Student: The target is DUF5659 domain-containing protein, from Bacteria.
Target sequence: MGATGISFFVFMNDYINIEIEYRVKDLYEASFLYASGINLLRLERDKANYYFIFSDRHQCEKLRDLYWSYNASINAKKLVDSIKSLKERLFSNER
Starting design, a nanobody: EVQLVESGGGLVQAGGSLRLSCAASGFTVGDEDMYWYRQAPGKEREWVAAISSSGSTDYADSVKGRFTISRDNSKNTVYLQMNSLKPEDTAVYYCNVLARARSGKYQLYWGQGTQVTVSS

This is the structural model for those sequences.
């Protein structure tokens, strides 16, 4: 599901468009999103790297900001399980 | 501590209506964006509707014109009014919120869900 037709109101931060996809390269940020319950839609390859594509761009951006500012929490086992799951996904897929 | 409790699900005939409630505690409804999702048997959980802290709303295409998200800040509750229900609306409905946990850090919270079954 691609992001098309976003209105100019996205710049005003008052508009939610939850259907837009979120792209992330970092395994541990992706694992945090996955552990938080956000749907992982697919992996995409860009040259030698894989990217994780999640739904719910608006929620992902808020979670990303909290993650990188050390302001997020998550159940430790959920996070470890998510890291294992995403690592398996990466190594099982095409490069 | 943040808690979300959905209610109002049940069995309804196609064409009928239901109103779901998401009662919140541990944070103030209206301060955070809030969302409804649903998960049908054998399917991935999908987004249904959202209401921003400013009151802006948005809906998945499959429910536009039939479902309405709203909130009552005095009752700390978010609602999903579901009209013209179809068998394909059968699912467990969840609300969620990104809110401050007891640790002082933010966490994405999900409710336990409420079952909606639409019969023909």
């Amino acid at each position: 599901m691609g992001a098309t037709g976003i209105s100019f109101f996205v710049f005003m931060n008052d508009y939610i468009n939850i259907e837009i996809e979120y792209r992330v390269k970092d395994l541990y940020e992706a694992s945090f999103l996955y552990a938080s319950g956000i749907n992982l839609l697919r992996l995409e390859r860009d040259k030698a790297n894989y990217y994780f594509i999640f739904s719910d761009r608006h929620q992902c951006e808020k979670l990303r900001d909290l993650y990188w500012s050390y302001n997020a929490s998550i159940n430790a086992k959920k996070l470890v399980d998510s890291i294992k799951s995403l690592k398996e996904r990466l190594f099982s897929n095409e490069r | 501590e943040v808690q979300l409790v959905e209610s109002g699900g049940g069995l309804v005939q196609a064409g009928g209506s239901l109103r779901l409630s998401c009662a919140a505690s541990g944070f103030t409804v209206g301060d955070e964006d809030m969302y409804w999702y649903r998960q049908a048997p054998g399917k991935e959980r999908e987004w249904v509707a959202a209401i921003s802290s400013s009151g802006s709303t948005d809906y998945a295409d499959s429910v536009k014109g039939r479902f309405t998200i709203s909130r009552d800040n005095s009752k700390n509750t978010v609602y999903l009014q579901m009209n013209s229900l179809k068998p394909e609306d059968t699912a467990v409905y969840y609300c969620n919120v990104l809110a401050r946990a007891r640790s002082g850090k933010y966490q994405l919270y999900w409710g336990q869900g409420t079952q909606v079954t639409v019969s023909s």
All the structures here are computed, and so is every effect on binding, judged by how a structure prediction model scores the interface. The first mutant is K105P, counting straight along the chain. In the starting design, binder K105 sits in CDR3, hydrogen-bonds to the backbone of target Y70 and packs against Y70, N71, A72 and S73. What does proline do there?

Tutor: Predicted affinity falls, so the starting design remains the incumbent. The model no longer settles on a reliable placement for the mutant, so there are no new contacts to read. A likely reason is that proline has no amine with which to replace lysine's hydrogen bond to the target loop.

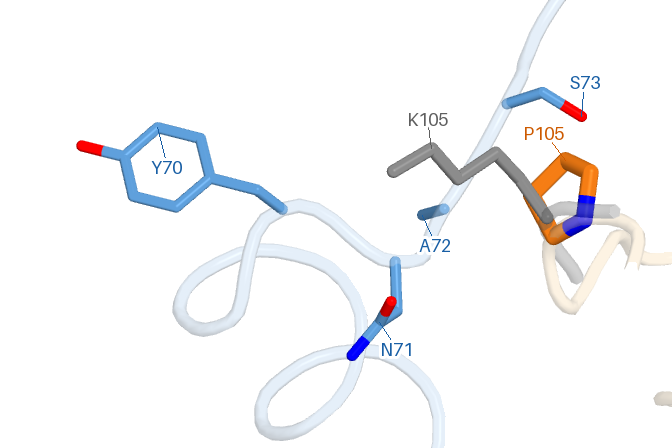
K105P laid onto the earlier design's pose, with the old side chain in gray, the new one in orange and target residues Y70, N71, A72 and S73 in blue. Dashes in these pictures mark polar contacts in a single prediction; the text follows the consensus of the predictions, so the two can differ.

Student: The next mutant carries two mutations, S56T in CDR2 and Y106T in CDR3. S56 has no steady contact with the target. Y106 packs on target L66, and its backbone hydrogen-bonds with the backbones of N71 and S73. How does the pair do?

Tutor: It scores below the incumbent, which stays. Again the predicted pose is too uncertain to say what either threonine touches. Threonine is much smaller than tyrosine and has no aromatic ring, so lost packing on L66 may contribute, but the two mutations come together and neither can be blamed alone.

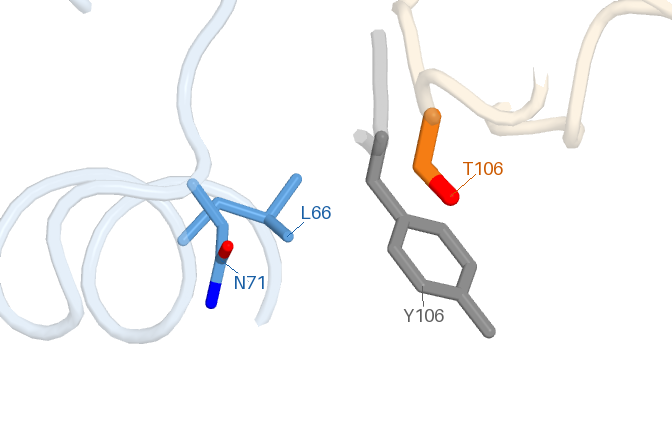
Y106T, with target residues L66 and N71.

Student: Now N96T, also in CDR3. The asparagine hydrogen-bonds to Q59 on a target helix. Threonine is polar too, so can it stand in?

Tutor: Not by this prediction: the mutant is less likely to bind, by the model, and the incumbent is unchanged. No trustworthy pose comes back. Threonine offers a hydroxyl on a shorter side chain where asparagine has an amide, which may leave Q59 without a good partner.

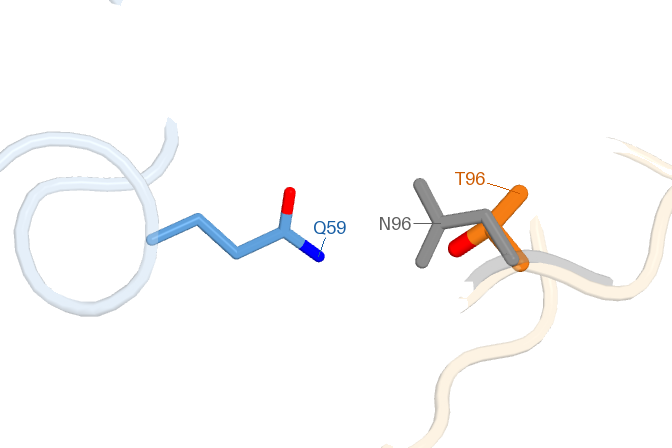
N96T laid onto the earlier design's pose, with target residue Q59.

Student: L98I changes only the shape of a CDR3 side chain. L98 packs on target K62 and L66. Does moving the branch matter?

Tutor: It does: computed binding goes up, and the L98I mutant becomes the incumbent. The pose shifts, and I98 now packs on Q59, K62 and L63, giving up L66. Isoleucine is just as greasy as leucine but branches closer to the backbone, so the gain probably comes from shape rather than from added hydrophobicity.

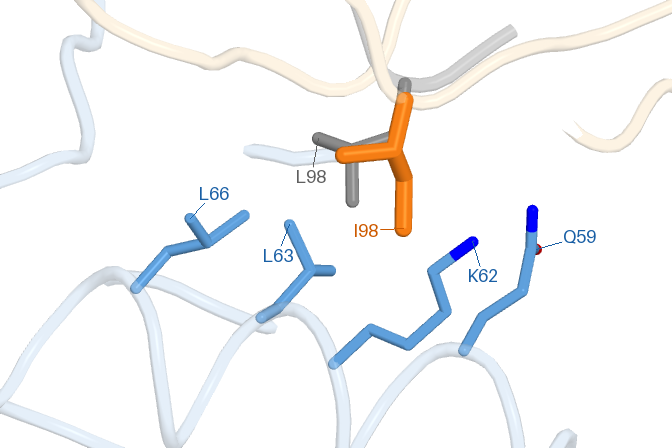
L98I, with target residues Q59, K62, L63 and L66.

Student: Then try the same swap at another CDR3 leucine, on top of I98. L108 packs on target S36, I38 and L63. What does L108I do?

Tutor: This one is predicted to be strongly harmful, and the incumbent with I98 stays. The model finds no dependable placement for I108. Since hydrophobicity is nearly unchanged, the likely trouble is shape: a side chain branched near the backbone may not fill the space that leucine fills.

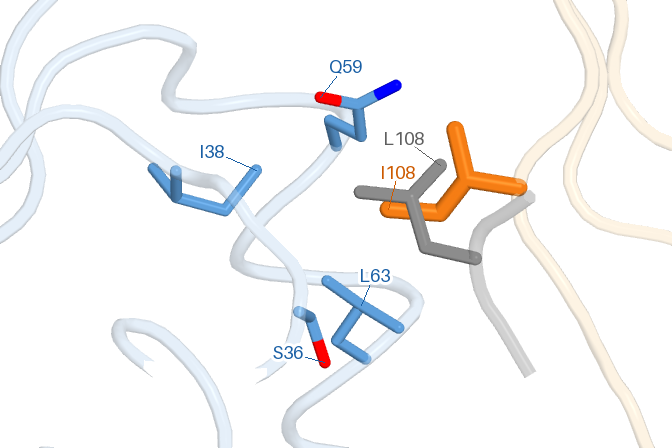
L108I, with target residues S36, I38, Q59 and L63.

Student: S52W is a much bigger change, in CDR2. S52 makes no steady contact with the target. Is a large aromatic side chain useful there, or just in the way?

Tutor: Useful, it seems. The mutant scores above the incumbent and replaces it, so W52 is carried forward along with I98. The pose moves, and W52 packs on target I18 and H58. Elsewhere, binder Y35 gains packing on H58, and W47 gains packing on I18 and E19. A broad aromatic surface can cover ground that a small serine cannot, which probably explains part of the gain.

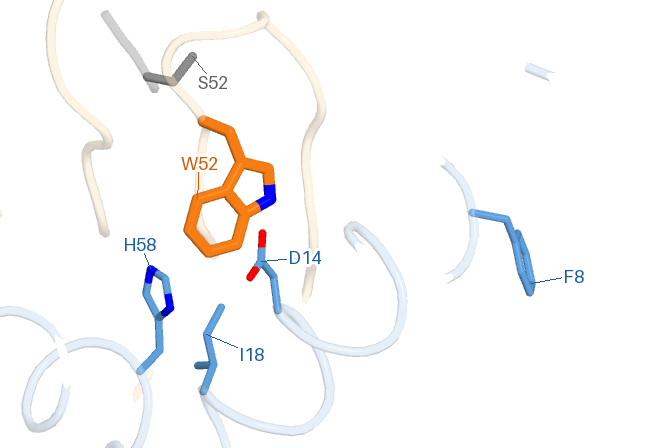
S52W, with target residues F8, D14, I18 and H58.

Student: The next mutant pairs Y35F in CDR1 with Y106L in CDR3. Y35 hydrogen-bonds to target H58 and packs on H58 and Q59. Y106 still packs on L66 and keeps its backbone hydrogen bonds with N71 and S73. What happens?

Tutor: Predicted affinity drops sharply, and the incumbent holds. There is no reliable pose from which to read new contacts. Phenylalanine lacks the hydroxyl that tyrosine can use for hydrogen bonding, so losing the link to H58 is one plausible cause. Y106L could equally be responsible, and this mutant cannot separate them.

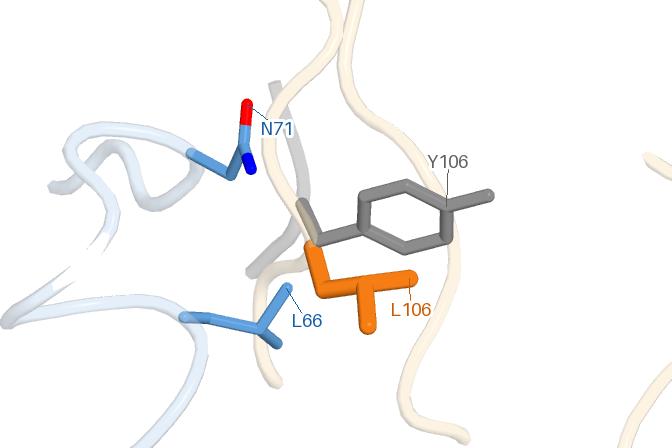
Y106L laid onto the earlier design's pose, with target residues L66 and N71.

Student: Another pair: Y59R in CDR2 and N96V in CDR3. Y59 has no steady target contact, while N96 keeps its hydrogen bond to Q59. Does the model accept them?

Tutor: Computed binding goes down by a wide margin, and the incumbent does not change. The mutant's placement is unresolved. Valine's side chain cannot form a hydrogen bond at all, so the link to Q59 has to go. That fits the earlier result with N96T, although Y59R may share the blame.

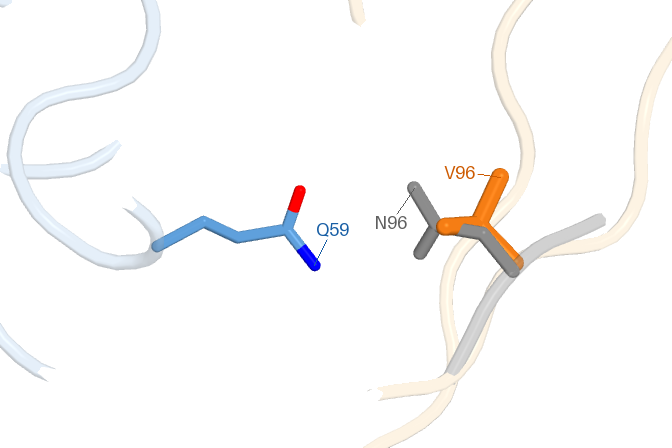
N96V laid onto the earlier design's pose, with target residue Q59.

Student: K105P returns, now together with Q107E. In this incumbent, K105 hydrogen-bonds to the backbone of Y70 and packs on N71, A72 and S73, and Q107 hydrogen-bonds to S73. Is the proline any better tolerated?

Tutor: No. The pair is much less likely to bind, by the model, and the incumbent stays. The pose is too doubtful to give contacts for either new residue. Losing lysine's hydrogen bond is again a reasonable suspect, since K105P alone also lowers the prediction. How much Q107E adds is unknown.

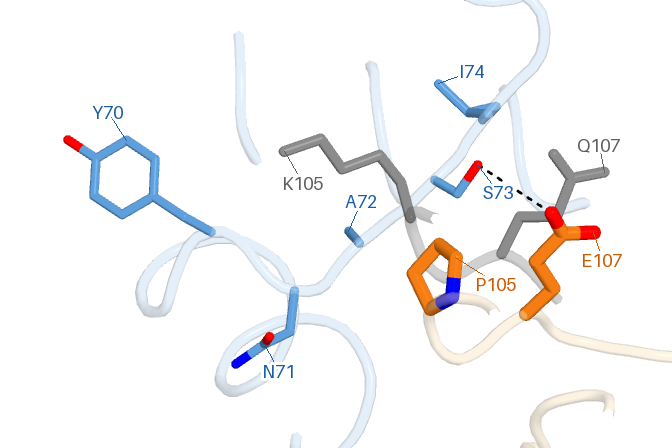
K105P and Q107E, with target residues Y70, N71, A72, S73 and I74.

Student: Next come Y59L in CDR2 and Y106G in CDR3. Y59 still has no steady target contact. Y106G removes a whole side chain, the one packing on L66, at a position whose backbone pairs with N71 and S73. Can that work?

Tutor: The prediction says it can: this mutant scores above the incumbent and takes its place, so L59 and G106 now join I98 and W52. L59 still has no steady contact. G106 loses the packing on L66 but keeps its backbone hydrogen bonds with N71 and S73. As the pose shifts, R100 gains packing on N71, while Y35 loses its packing on H58 and K105 loses its packing on A72 and S73. Perhaps the backbone pairing matters more here than the tyrosine ring, but the gain belongs to the pair.

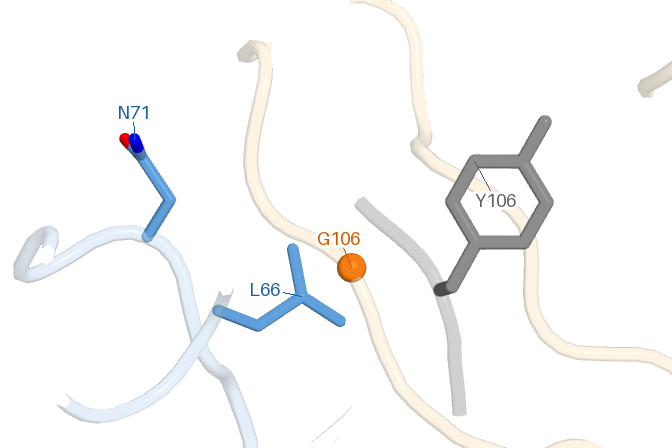
Y106G, with target residues L66 and N71.

Student: D58R reverses a charge in CDR2. D58 touches nothing on the target steadily. Does arginine find something?

Tutor: It finds target Y15 and packs on it, yet computed binding hardly moves, and the incumbent stays. W52 loses its packing on H58 in this mutant, so the new contact may simply offset the lost one.

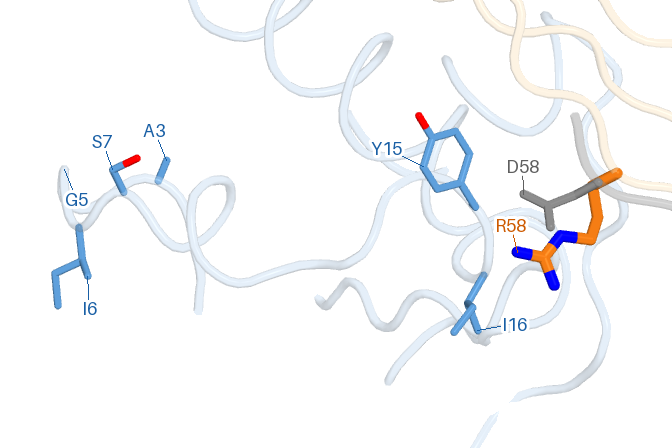
D58R, with target residues A3, G5, I6, S7, Y15 and I16.

Student: S56T comes back, this time with G104R in CDR3. S56 has no steady contact, and G104 only grazes target N71. What does the model make of it?

Tutor: The pair is predicted to be harmful, and the incumbent is kept. The contacts don't explain why: T56 still has no steady partner, and R104 makes only the same glancing contact with N71. The cause, and which mutation carries it, stays open.

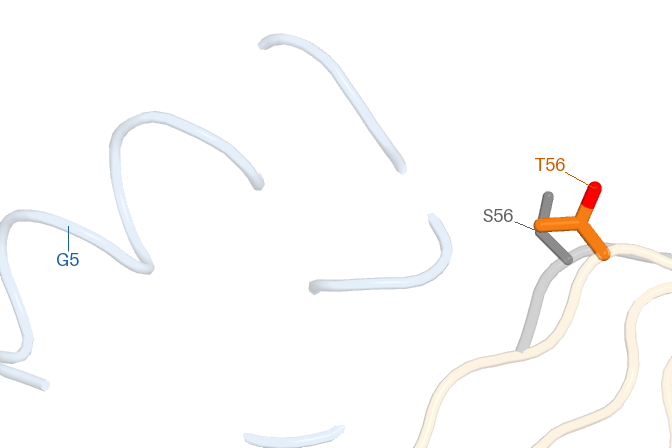
S56T, with target residue G5.

Student: S56G with Q107K, then. S56 is still free of the target, but Q107 hydrogen-bonds to S73. Can lysine replace glutamine?

Tutor: Predicted affinity falls, and the incumbent remains. The pose shifts, G56 contacts nothing steadily, and K107 has only weak contact with L63, L66 and S73 in place of the hydrogen bond. A charged lysine gains little from leucine neighbours, which may be part of the reason, though S56G cannot be ruled out.

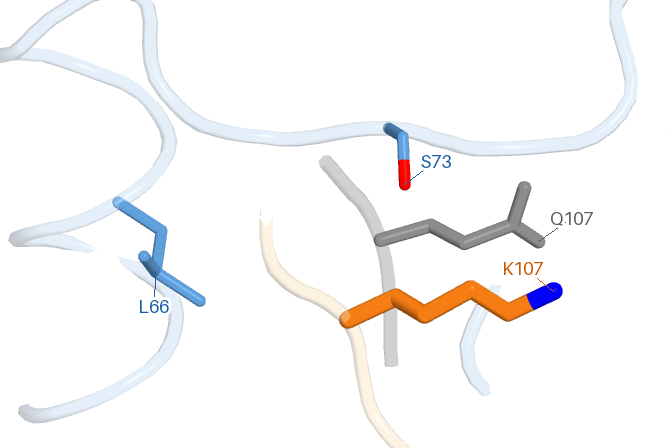
Q107K, with target residues L66 and S73.

Student: S56N tests position 56 alone, where serine has no steady contact. Does asparagine change anything?

Tutor: It is predicted to be harmless and no more, so the incumbent is not replaced. N56 also lacks a steady contact, which fits a side chain that plays little part in the interface.

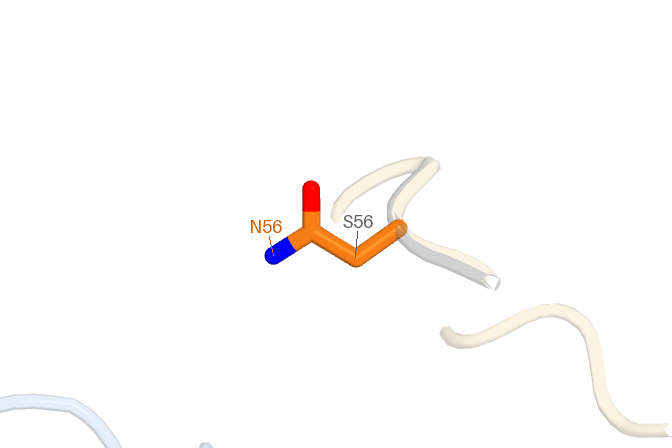
S56N, with the old binder laid onto the new pose and no target residue close enough to be drawn.

Student: L108D puts a charge where L108 packs on target S36, I38 and L63. How does that fare?

Tutor: It scores far below the incumbent, which stays. No confident placement emerges. Aspartate is shorter than leucine and negatively charged, so it is poorly suited to packing against I38 and L63.

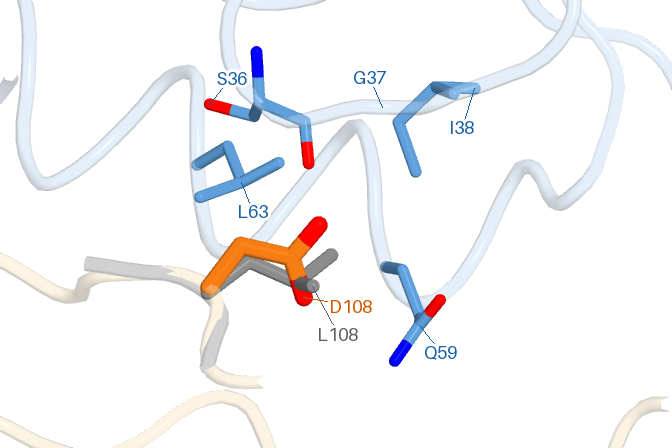
L108D laid onto the earlier design's pose, with target residues S36, G37, I38, Q59 and L63.

Student: Back to position 56, with S56I. The serine touches nothing steadily, so does a greasy side chain help?

Tutor: The prediction is level with the incumbent, which keeps its place. I56 does pack on target F11, a natural hydrophobic pairing, but that contact brings no visible gain. The contacts don't show why.

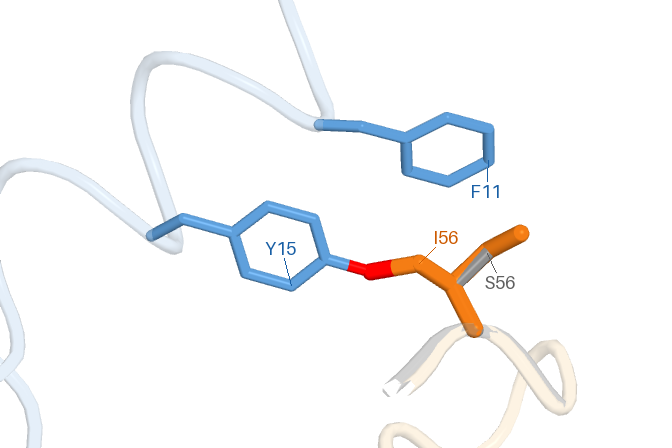
S56I, with the old binder laid onto the new pose and target residues F11 and Y15.

Student: D58E keeps the negative charge of D58, which has no steady contact, and lengthens the side chain. Is the extra reach worth anything?

Tutor: Computed binding stays about where it was, and so does the incumbent. E58 packs on Y15, as R58 did. With either charge, reaching Y15 seems to add little.

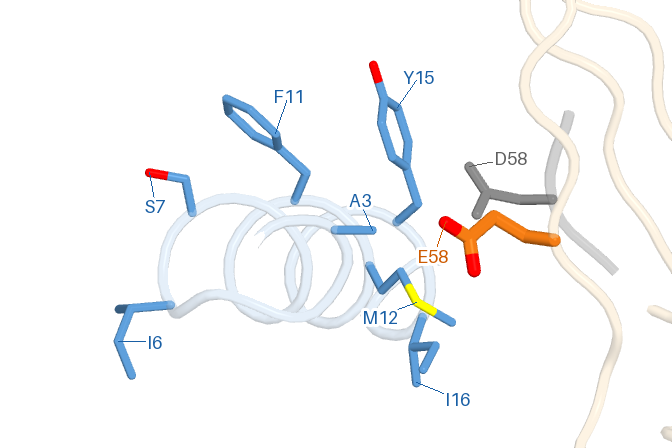
D58E, with target residues A3, I6, S7, F11, M12, Y15 and I16.

Student: G106L puts a side chain back at 106, where glycine's backbone hydrogen-bonds with N71 and S73. L66 is nearby, so could leucine pack on it?

Tutor: The model strongly disfavors it: the mutant is far less likely to bind, and the incumbent stays. The pose is not reliable enough to show where L106 goes. Leucine's bulk may disturb the backbone pairing, but this is a tentative reading, since the starting design carried a larger tyrosine here.

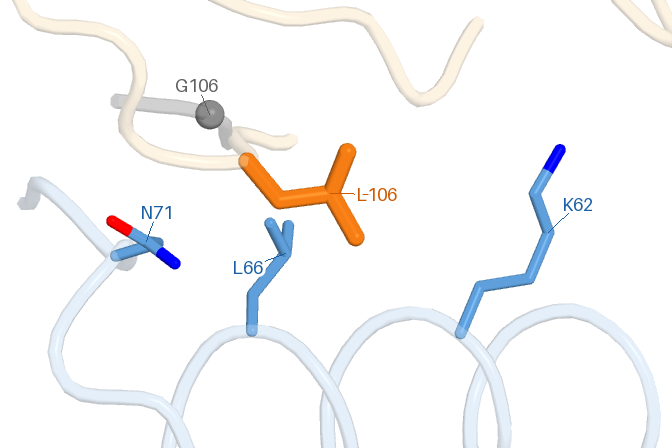
G106L laid onto the earlier design's pose, with target residues K62, L66 and N71.

Student: W52S and I98L together restore the starting residues at two positions. W52 packs on H58, and I98 packs on Q59, K62 and L63. Are those residues still needed?

Tutor: Apparently so, at least as a pair: computed binding goes down, and the incumbent stays. S52 loses steady contact, while L98 packs on K62, L63 and L66. R100's packing on N71 and Q107's hydrogen bond to S73 also disappear. Losing the broad tryptophan surface is a likely factor, but this mutant does not divide the loss between the two mutations.

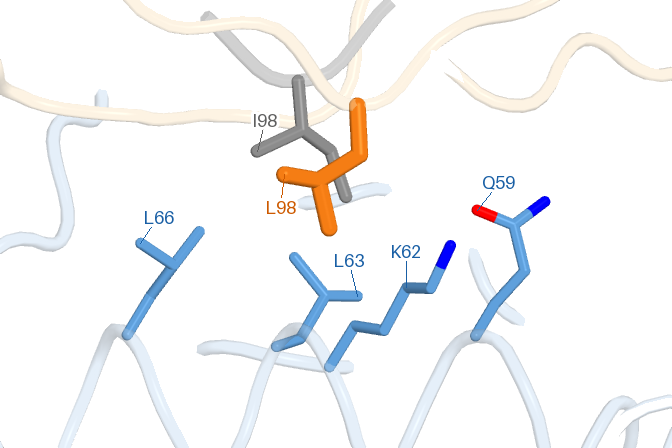
I98L, with target residues Q59, K62, L63 and L66.

Student: So which design stands at the end?

Tutor: The one with S52W, Y59L, L98I and Y106G, which is predicted to bind far better than the starting design.
Final design: EVQLVESGGGLVQAGGSLRLSCAASGFTVGDEDMYWYRQAPGKEREWVAAIWSSGSTDLADSVKGRFTISRDNSKNTVYLQMNSLKPEDTAVYYCNVIARARSGKGQLYWGQGTQVTVSS

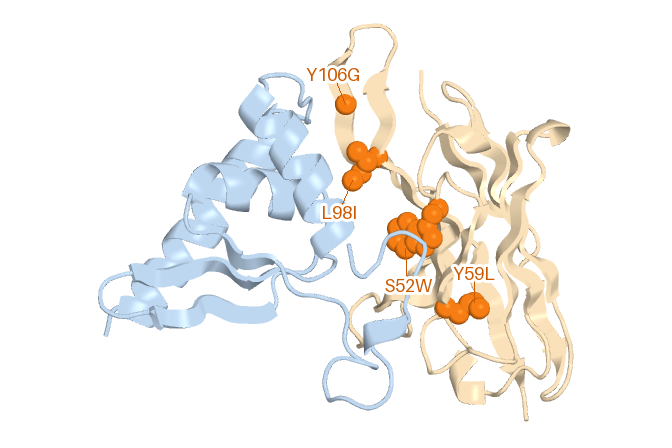
The whole final complex, with the target in pale blue, the binder in pale orange and the side chains that differ from the start as orange spheres.

Student: What, then, does this target want from a binder?

Tutor: The predictions favor a snug hydrophobic fit framed by specific polar links. Position 108 needs leucine to pack on S36, I38 and L63; both isoleucine and aspartate are strongly disfavored. Position 98 prefers isoleucine against Q59, K62 and L63, and position 52 favors a broad aromatic such as tryptophan beside H58.

Among the polar positions, N96 suits Q59 better than threonine does, and valine also fares badly, though only alongside Y59R. K105 should keep its hydrogen bond to the Y70 backbone, so proline is best avoided. Q107 looks worth keeping for S73, with more doubt, because its replacements were never tried alone. At 106, glycine keeps the backbone pairing with N71 and S73, and leucine should be avoided. The gain on introducing glycine came with Y59L, so its own share is unknown.

The final model also has D33 in a salt bridge with K62, Y35 hydrogen-bonded to H58, Y37 to D56 and Q59, and R45 to the backbone of G37. Of these, only Y35 was changed, and only in a pair, so keeping them is a cautious choice rather than a tested rule. Positions 56 and 58 tolerate several single mutations with little predicted effect. New contacts there, with F11 or Y15, bring no predicted gain, so a contact is not automatically an improvement.